# Side-chain replacements in a minibinder for a DUF1579 protein

The surface this binder covers, on a DUF1579 domain-containing protein from Anaerolineae, is a patch of loops and strands rich in methionine, proline and aromatic residues. The binder is a 66-residue miniprotein. Every structure and outcome here is a prediction, and no binding measurements are involved.

Target: MANNNLNTLEQLSGTWTGTNRLWMMPTDPALESPTTLTISTAAQDKFALWRYTWIYDGDPKEGLLLFSRRPQAGKVQAAWIDSWHMDTVMMVMEGTVDAGGRVSLLGHYAAPPGPDWGWRIELEAPSGTSVRLLMFNITPDGEAYPAVEAVYGRA

Starting binder: MEPREISKEEKKKIISDALAAGFEKSINRFGPIEMVTLISPDGKEISFRTDYFPEEIKIRLLKEPD

The predicted pose of the binder on its target:
Amino acid sequence: MANNNLNTLEQLSGTWTGTNRLWMMPTDPALESPTTLTISTAAQDKFALWRYTWIYDGDPKEGLLLFSRRPQAGKVQAAWIDSWHMDTVMMVMEGTVDAGGRVSLLGHYAAPPGPDWGWRIELEAPSGTSVRLLMFNITPDGEAYPAVEAVYGRA
Amino acid sequence: MEPREISKEEKKKIISDALAAGFEKSINRFGPIEMVTLISPDGKEISFRTDYFPEEIKIRLLKEPD
């Protein structure tokens, strides 16, 4: 029987390196920086922990994504923090894992005076040698466009 | 009276005065969107946008998927 491989964390644990791309405006060229990603578990293997670095304007930045490792009925809960994107408030996200093992998380943020915007994070690890971390900015009308793309190989 | 738009200079002064009065500042950024929250010592919060993302660019992007 084939292993149920929703990118099991044992296959992904460790250190990854790659290139982070950030789009400030949707029509701007991406701002590129080197990035590292450390994948581990927490709470006795119940949660996955993705801890990464990047650079903005010459300054080191870091982020952390914590999410349930074994979702029930394809449902995933997560929390995301990043030292450039936020100071004191974490983003609590909810999402799904699809049949191919792609994790998709959705959160929201306030942008007064208008309605809240959405933020989507997608995690892909189609093999043991490549990991992708994608983020999308979602307008109040539901249109998504890329904001972050980080592509990793094994360190 | 209807509220008026707060100018860039007014926002800077509001922030500077608040910090001098012991408020804390928190910044959130998501793509071109930037928001500041000022938190008084007794926990009251005031938030406003500090970015200048043009609304017409946002409207164009909403129409392009057609």

Each variant is built from and compared with the parent, the best design so far. Target residues are labelled as such; all others belong to the binder.

1. What does K58→V do in the fourth strand? Result: The replacement is predicted to be harmless, with little change either way. Neither lysine nor valine holds a steady contact with the target. The parent stays.

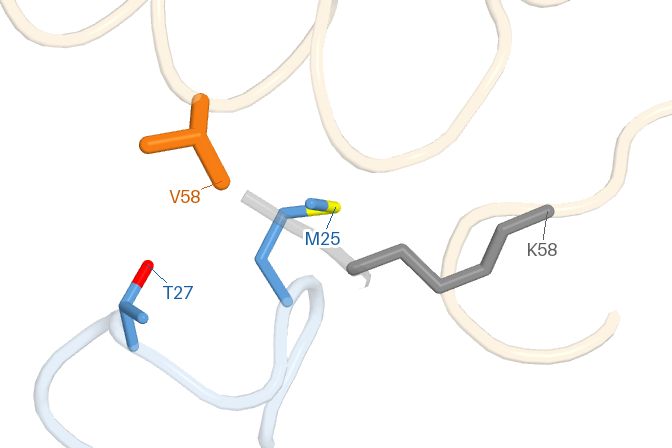
K58→V near target M25 and T27, with the old binder overlaid on the new pose; close-ups show old side chains in gray, new ones in orange and target residues in blue. Here and below, any dashes link polar atoms that lie close in one sampled model; only those that persist from model to model count as bonds in the text.

2. How does R29→T + F30→Y fare in the first strand? Result: The pair is predicted to be very damaging. In the parent, R29 lies against target W84 and hydrogen-bonds to the backbone of target W84 and H85, while F30 nestles among target W80, M86, M91, Y109 and W119. The variant cannot be placed reliably. A shorter side chain at 29 or a hydroxyl in that nonpolar pocket could be responsible.

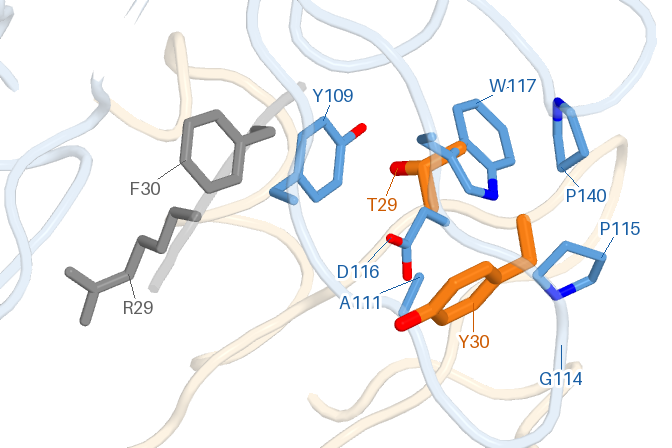
R29→T + F30→Y, overlaid on the parent's pose, with target Y109, A111, W117 and nearby residues.

3. What follows from S26→T, in the same strand? Result: The modelled interaction gets stronger. Serine hydrogen-bonds to target T88, whereas threonine rests against target D87. Its extra methyl group may fit this loop well enough to outweigh the lost bond. This variant becomes the parent.

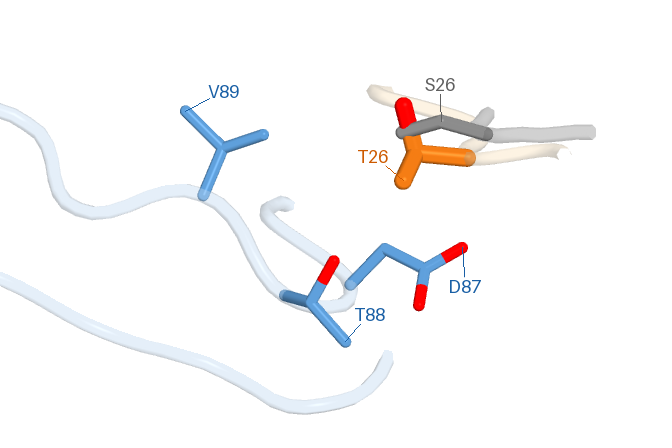
S26→T beside target D87, T88 and V89.

4. What is the effect of R29→K? Result: The variant is far less likely to bind, by the model. Arginine meets target W84 and H85, but with lysine no dependable pose emerges. Lysine keeps the charge and offers fewer hydrogen-bond donors, which may matter in this parent.

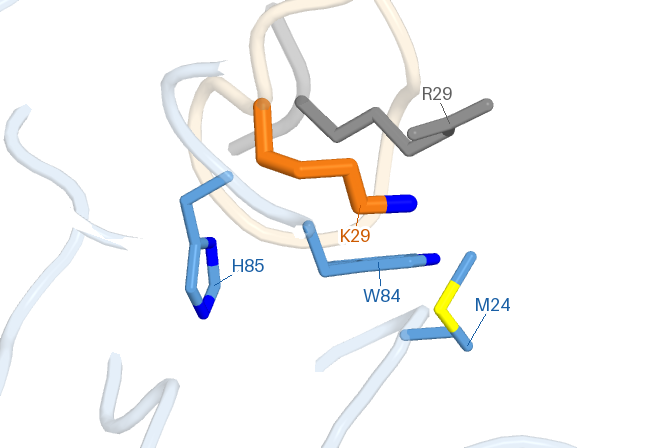
R29→K, overlaid on the parent's pose, with target M24, W84 and H85.

5. How does P32→F fare, in the loop after the first strand? Result: It is computed to be unfavorable. Proline touches target M25, and phenylalanine reaches both target M25 and W117. The added contact does not explain the decline, and P32 stays.

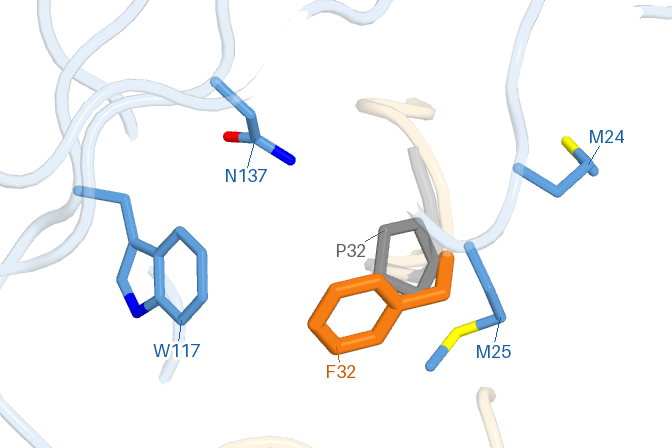
P32→F among target M24, M25, W117 and N137.

6. What does Y52→K do in the third strand? Result: It is predicted to be tolerated, about level with the parent. Neither side chain engages the target steadily in this setting. The replacement is not kept.

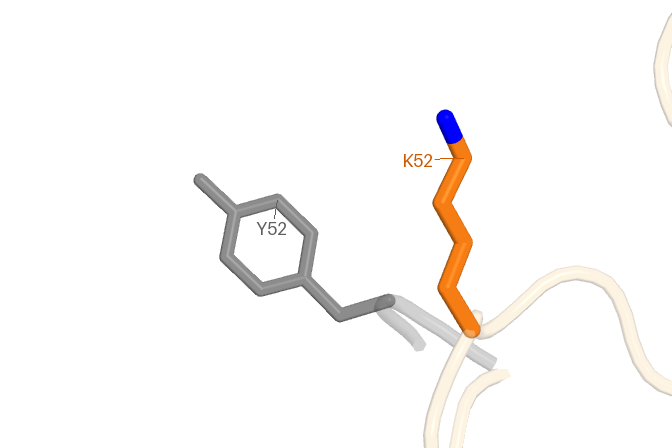
Y52→K, with the old binder overlaid on the new pose and no target residue near enough to draw.

7. What comes of R29→K + F30→Y? Result: The modelled interaction gets much weaker. No reliable pose remains to preserve the contacts with target W84 and H85 or with the pocket around F30. R29→K alone does the same in this parent, so the tyrosine's own effect is unknown.

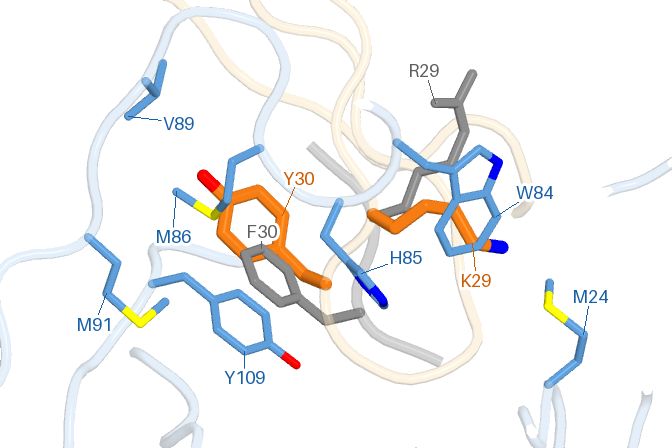
R29→K + F30→Y, overlaid on the parent's pose, with target W84, H85, M86, M91, Y109 and nearby residues.

8. How does M35→S affect the design, from the second strand? Result: It is predicted to be harmful. Methionine lies against target A111 and P112, while serine only grazes target A110, A111 and P112. This nonpolar loop probably suits a longer, greasier side chain.

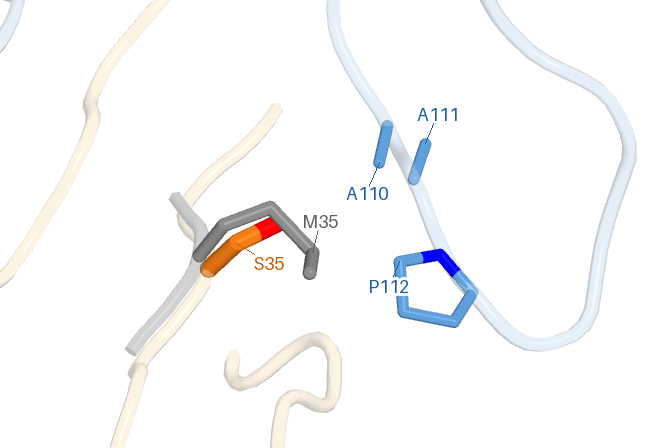
M35→S opposite target A110, A111 and P112.

9. What happens with R29→K + P54→R? Result: The pair is predicted to be advantageous. K29 keeps the contact with target W84 and the backbone pairing with target H85, though not arginine's hydrogen bond to target W84. Loop position 54, previously without a steady contact, now hydrogen-bonds to target T27. P32 also gains target M24, and F30 loses target W80. Since R29→K alone fares badly in the same parent, R54 appears to make the difference, perhaps by steadying the pose. Both replacements enter the parent.

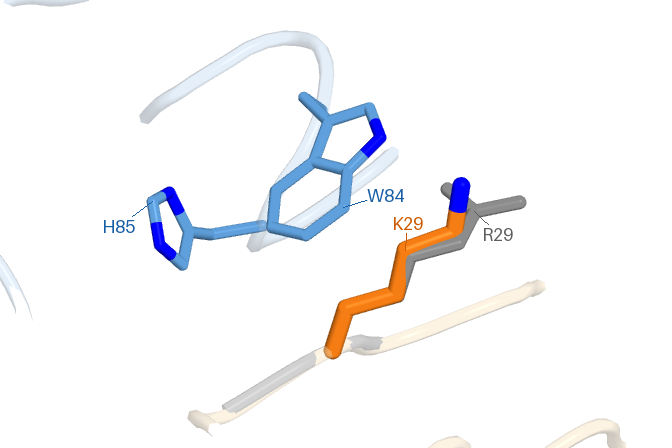
R29→K beside target W84 and H85.

10. What does K29→M + R49→A do, across the first and third strands? Result: It is computed to be highly unfavorable. In the parent, K29 meets target W84 and H85, and R49 hydrogen-bonds to the backbone of target A111 and P112. The variant has no trustworthy placement. Both replacements remove a positive charge and side-chain donors, and either could be at fault.

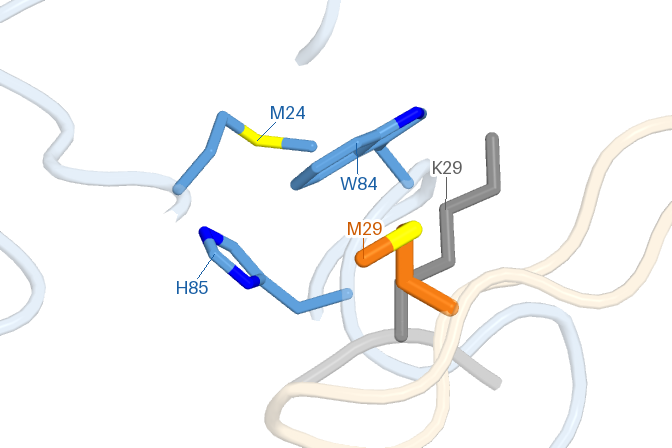
K29→M with target M24, W84 and H85.

11. How does K25→L + F53→E fare, in those same strands? Result: By the model, binding becomes much less likely. Position 25 only brushes target D87 before and after, position 53 has no steady contact in either form, and P32 loses target M24. These small shifts hardly explain the outcome. Losing a positive charge near an aspartate, or putting a negative one near a nonpolar patch, might contribute.

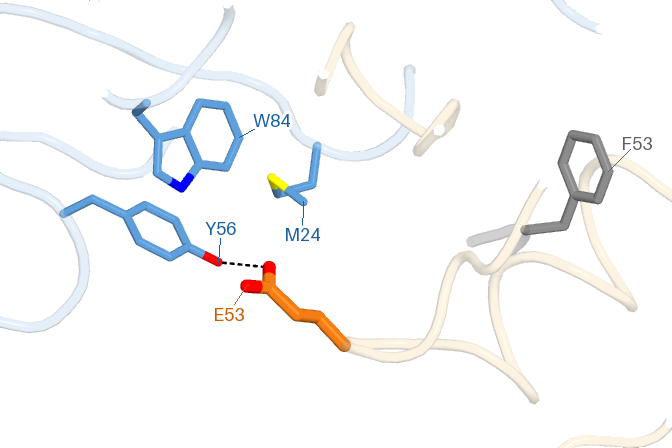
F53→E with target M24, Y56 and W84, the old binder overlaid on the new pose.

12. What does P32→F do in the present parent? Result: The replacement is predicted to be helpful. Proline touches target M24 and M25. Phenylalanine keeps both, adds target W117 and forms a backbone hydrogen bond with target M24, while F53 comes to rest on target M25. Unlike proline, phenylalanine has a backbone NH to donate. Variant 5 lacks this bond, so K29 and R54 may position the loop to make it. F32 is carried forward.

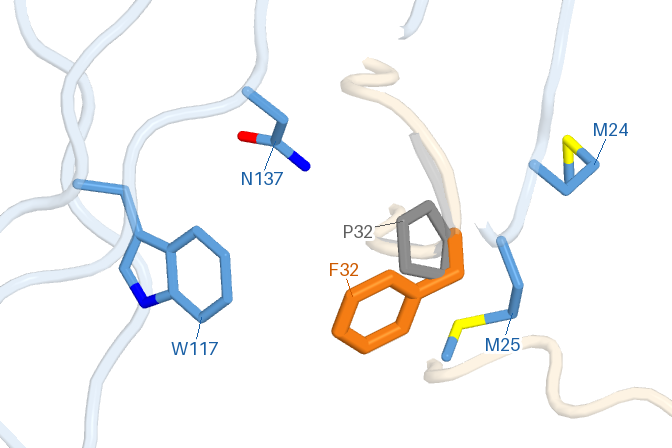
P32→F with target M24, M25, W117 and N137.

13. What is the effect of L62→A in the fourth strand? Result: The modelled interaction gets weaker. Leucine leans on target P112, which alanine seems too short to reach. Elsewhere, I33 loses target A111, F32 and F53 trade target M25 for target P26, and F32 gains target Y145. Leucine may therefore help hold the binder in position.

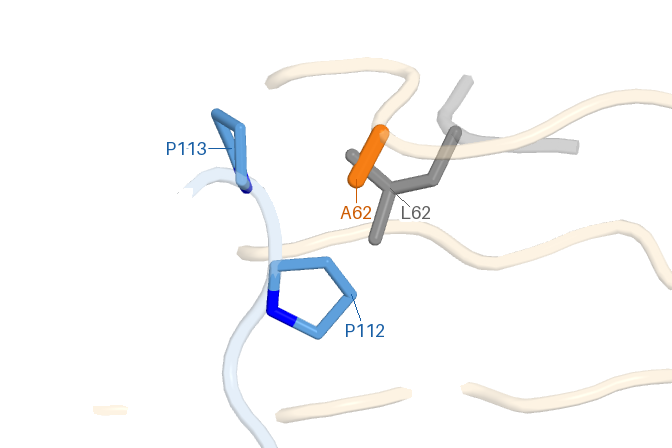
L62→A near target P112 and P113.

14. How does Y52→K fare in this parent? Result: It is predicted to be severely damaging. Tyrosine now skims target M24 and M25, and lysine makes no steady contact. F32 gains target P26 and M35 gains target A110, but I33, R49 and L62 lose contacts with target A111 or P112. The contrast with variant 6 suggests that the ring matters once it lies near the methionines.

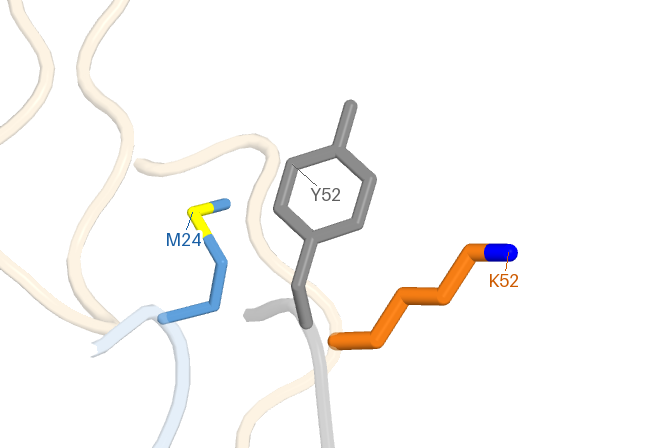
Y52→K near target M24.

15. What about Y52→W? Result: This is computed to be unfavorable. Tryptophan settles against target M24, which tyrosine only skims, so the contacts alone do not account for the loss. Y52 stays.

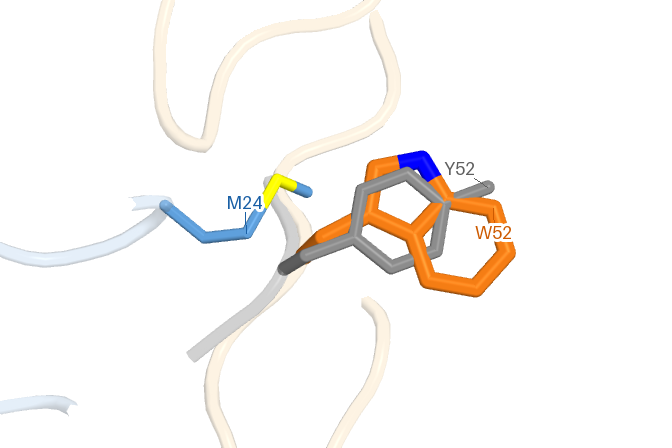
Y52→W near target M24.

16. What does V36→I do in the second strand? Result: The modelled interaction is essentially unchanged. Neither of these similar, branched side chains has a steady target contact, and the parent is retained.

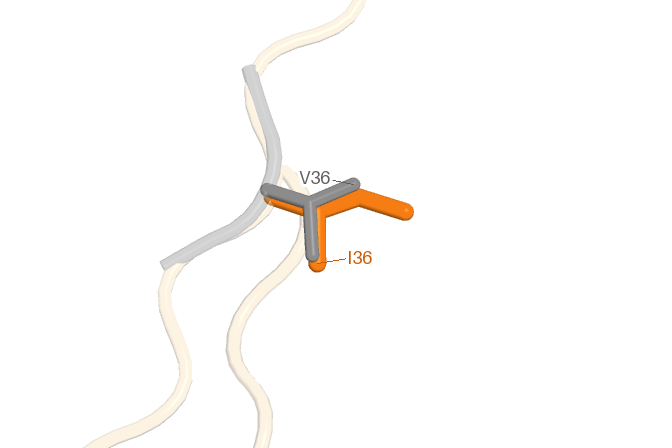
V36→I, with no target residue near enough to draw.

17. How does K11→Y, in the helix, affect the design? Result: It is predicted to be very harmful. Neither residue steadily touches the target, so any effect is presumably indirect. N28 loses its packing and hydrogen bond with target M86, and I33 loses target A111. New contacts, of K29 with target W84, F30 with target W80 and F32 with target P26, evidently do not compensate.

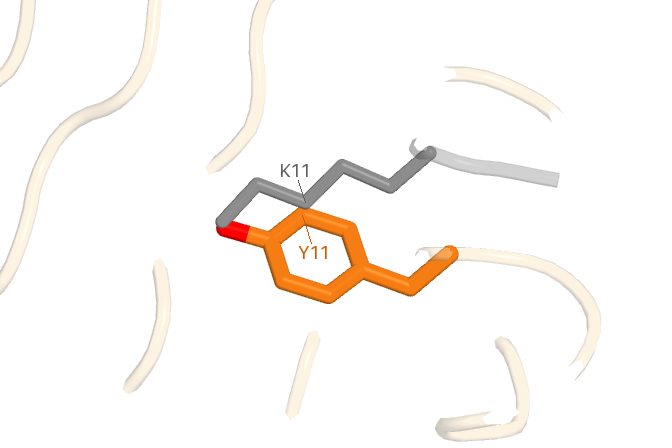
K11→Y, with no target residue near enough to draw.

18. What comes of T50→V + Y52→K in the third strand? Result: The variant is much less likely to bind, by the model. Position 50 has no steady contact either way, and K52 lies against target M25. F32 gains target P26 and Y145, M35 gains target Y109, and I33 again loses target A111. Y52→K alone is also very damaging in this parent, so valine offers no evident rescue.

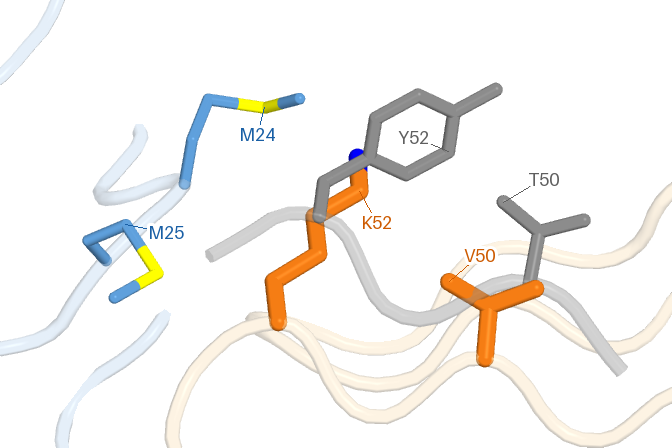
T50→V + Y52→K with target M24 and M25.

19. What does I27→E do in the first strand? Result: The modelled interaction gets far weaker. The backbone hydrogen bond to target D87 survives, but N28 stops packing against target M86 and F53 leaves target M25. Glutamate may be repelled by the nearby aspartate, and it also favors a strand less than isoleucine does.

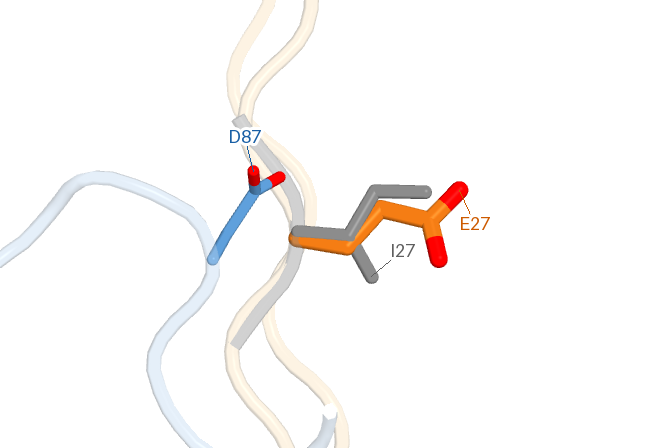
I27→E beside target D87.

The best design is variant 12, carrying S26→T + R29→K + P32→F + P54→R. It is predicted to be far more likely to bind than the starting design, and its interface is modelled with confidence.

Final binder: MEPREISKEEKKKIISDALAAGFEKTINKFGFIEMVTLISPDGKEISFRTDYFREEIKIRLLKEPD

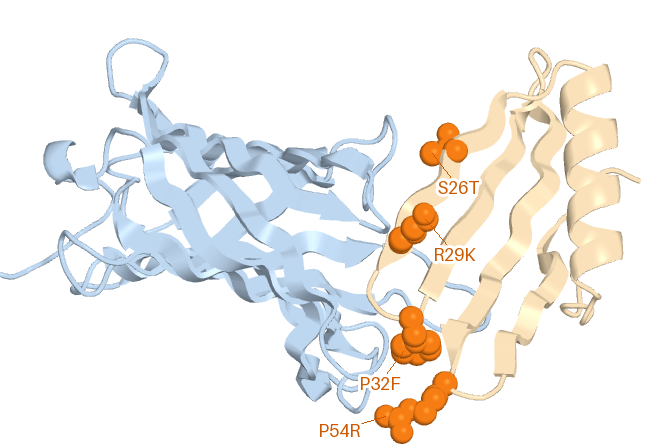
The final complex, with the target in pale blue, the binder in pale orange and side chains that differ from the start as orange spheres.

What does this target want from a binder? The predictions favor a first strand that runs along target W84 to D87, with threonine at 26, isoleucine rather than glutamate at 27, and N28 bonded to the backbone of target M86. Position 29 suits a long, basic side chain, with lysine favored only in the company of R54, although the bond from R54 to target T27 is not a steady feature of the final model.

The nonpolar center takes phenylalanine at 30, among target M86, M91, Y109 and W119. Phenylalanine also suits 32, against target M24, M25 and W117, once K29 and R54 are present. Target M24 and M25 are further flanked by Y52 and F53. Along target Y109 to P112, the favored arrangement has sizeable hydrophobic side chains at 33, 35 and 62, with R49 bonding to the backbone.

The predictions argue against shortening M35 or L62, putting lysine or tryptophan at 52 in the final design, and placing tyrosine at 11. Tyrosine at 30, alanine at 49 and glutamate at 53 appear only in unfavorable pairs, so their individual effects remain open. An added contact does not ensure a better prediction, and a replacement's computed effect can change with the parent.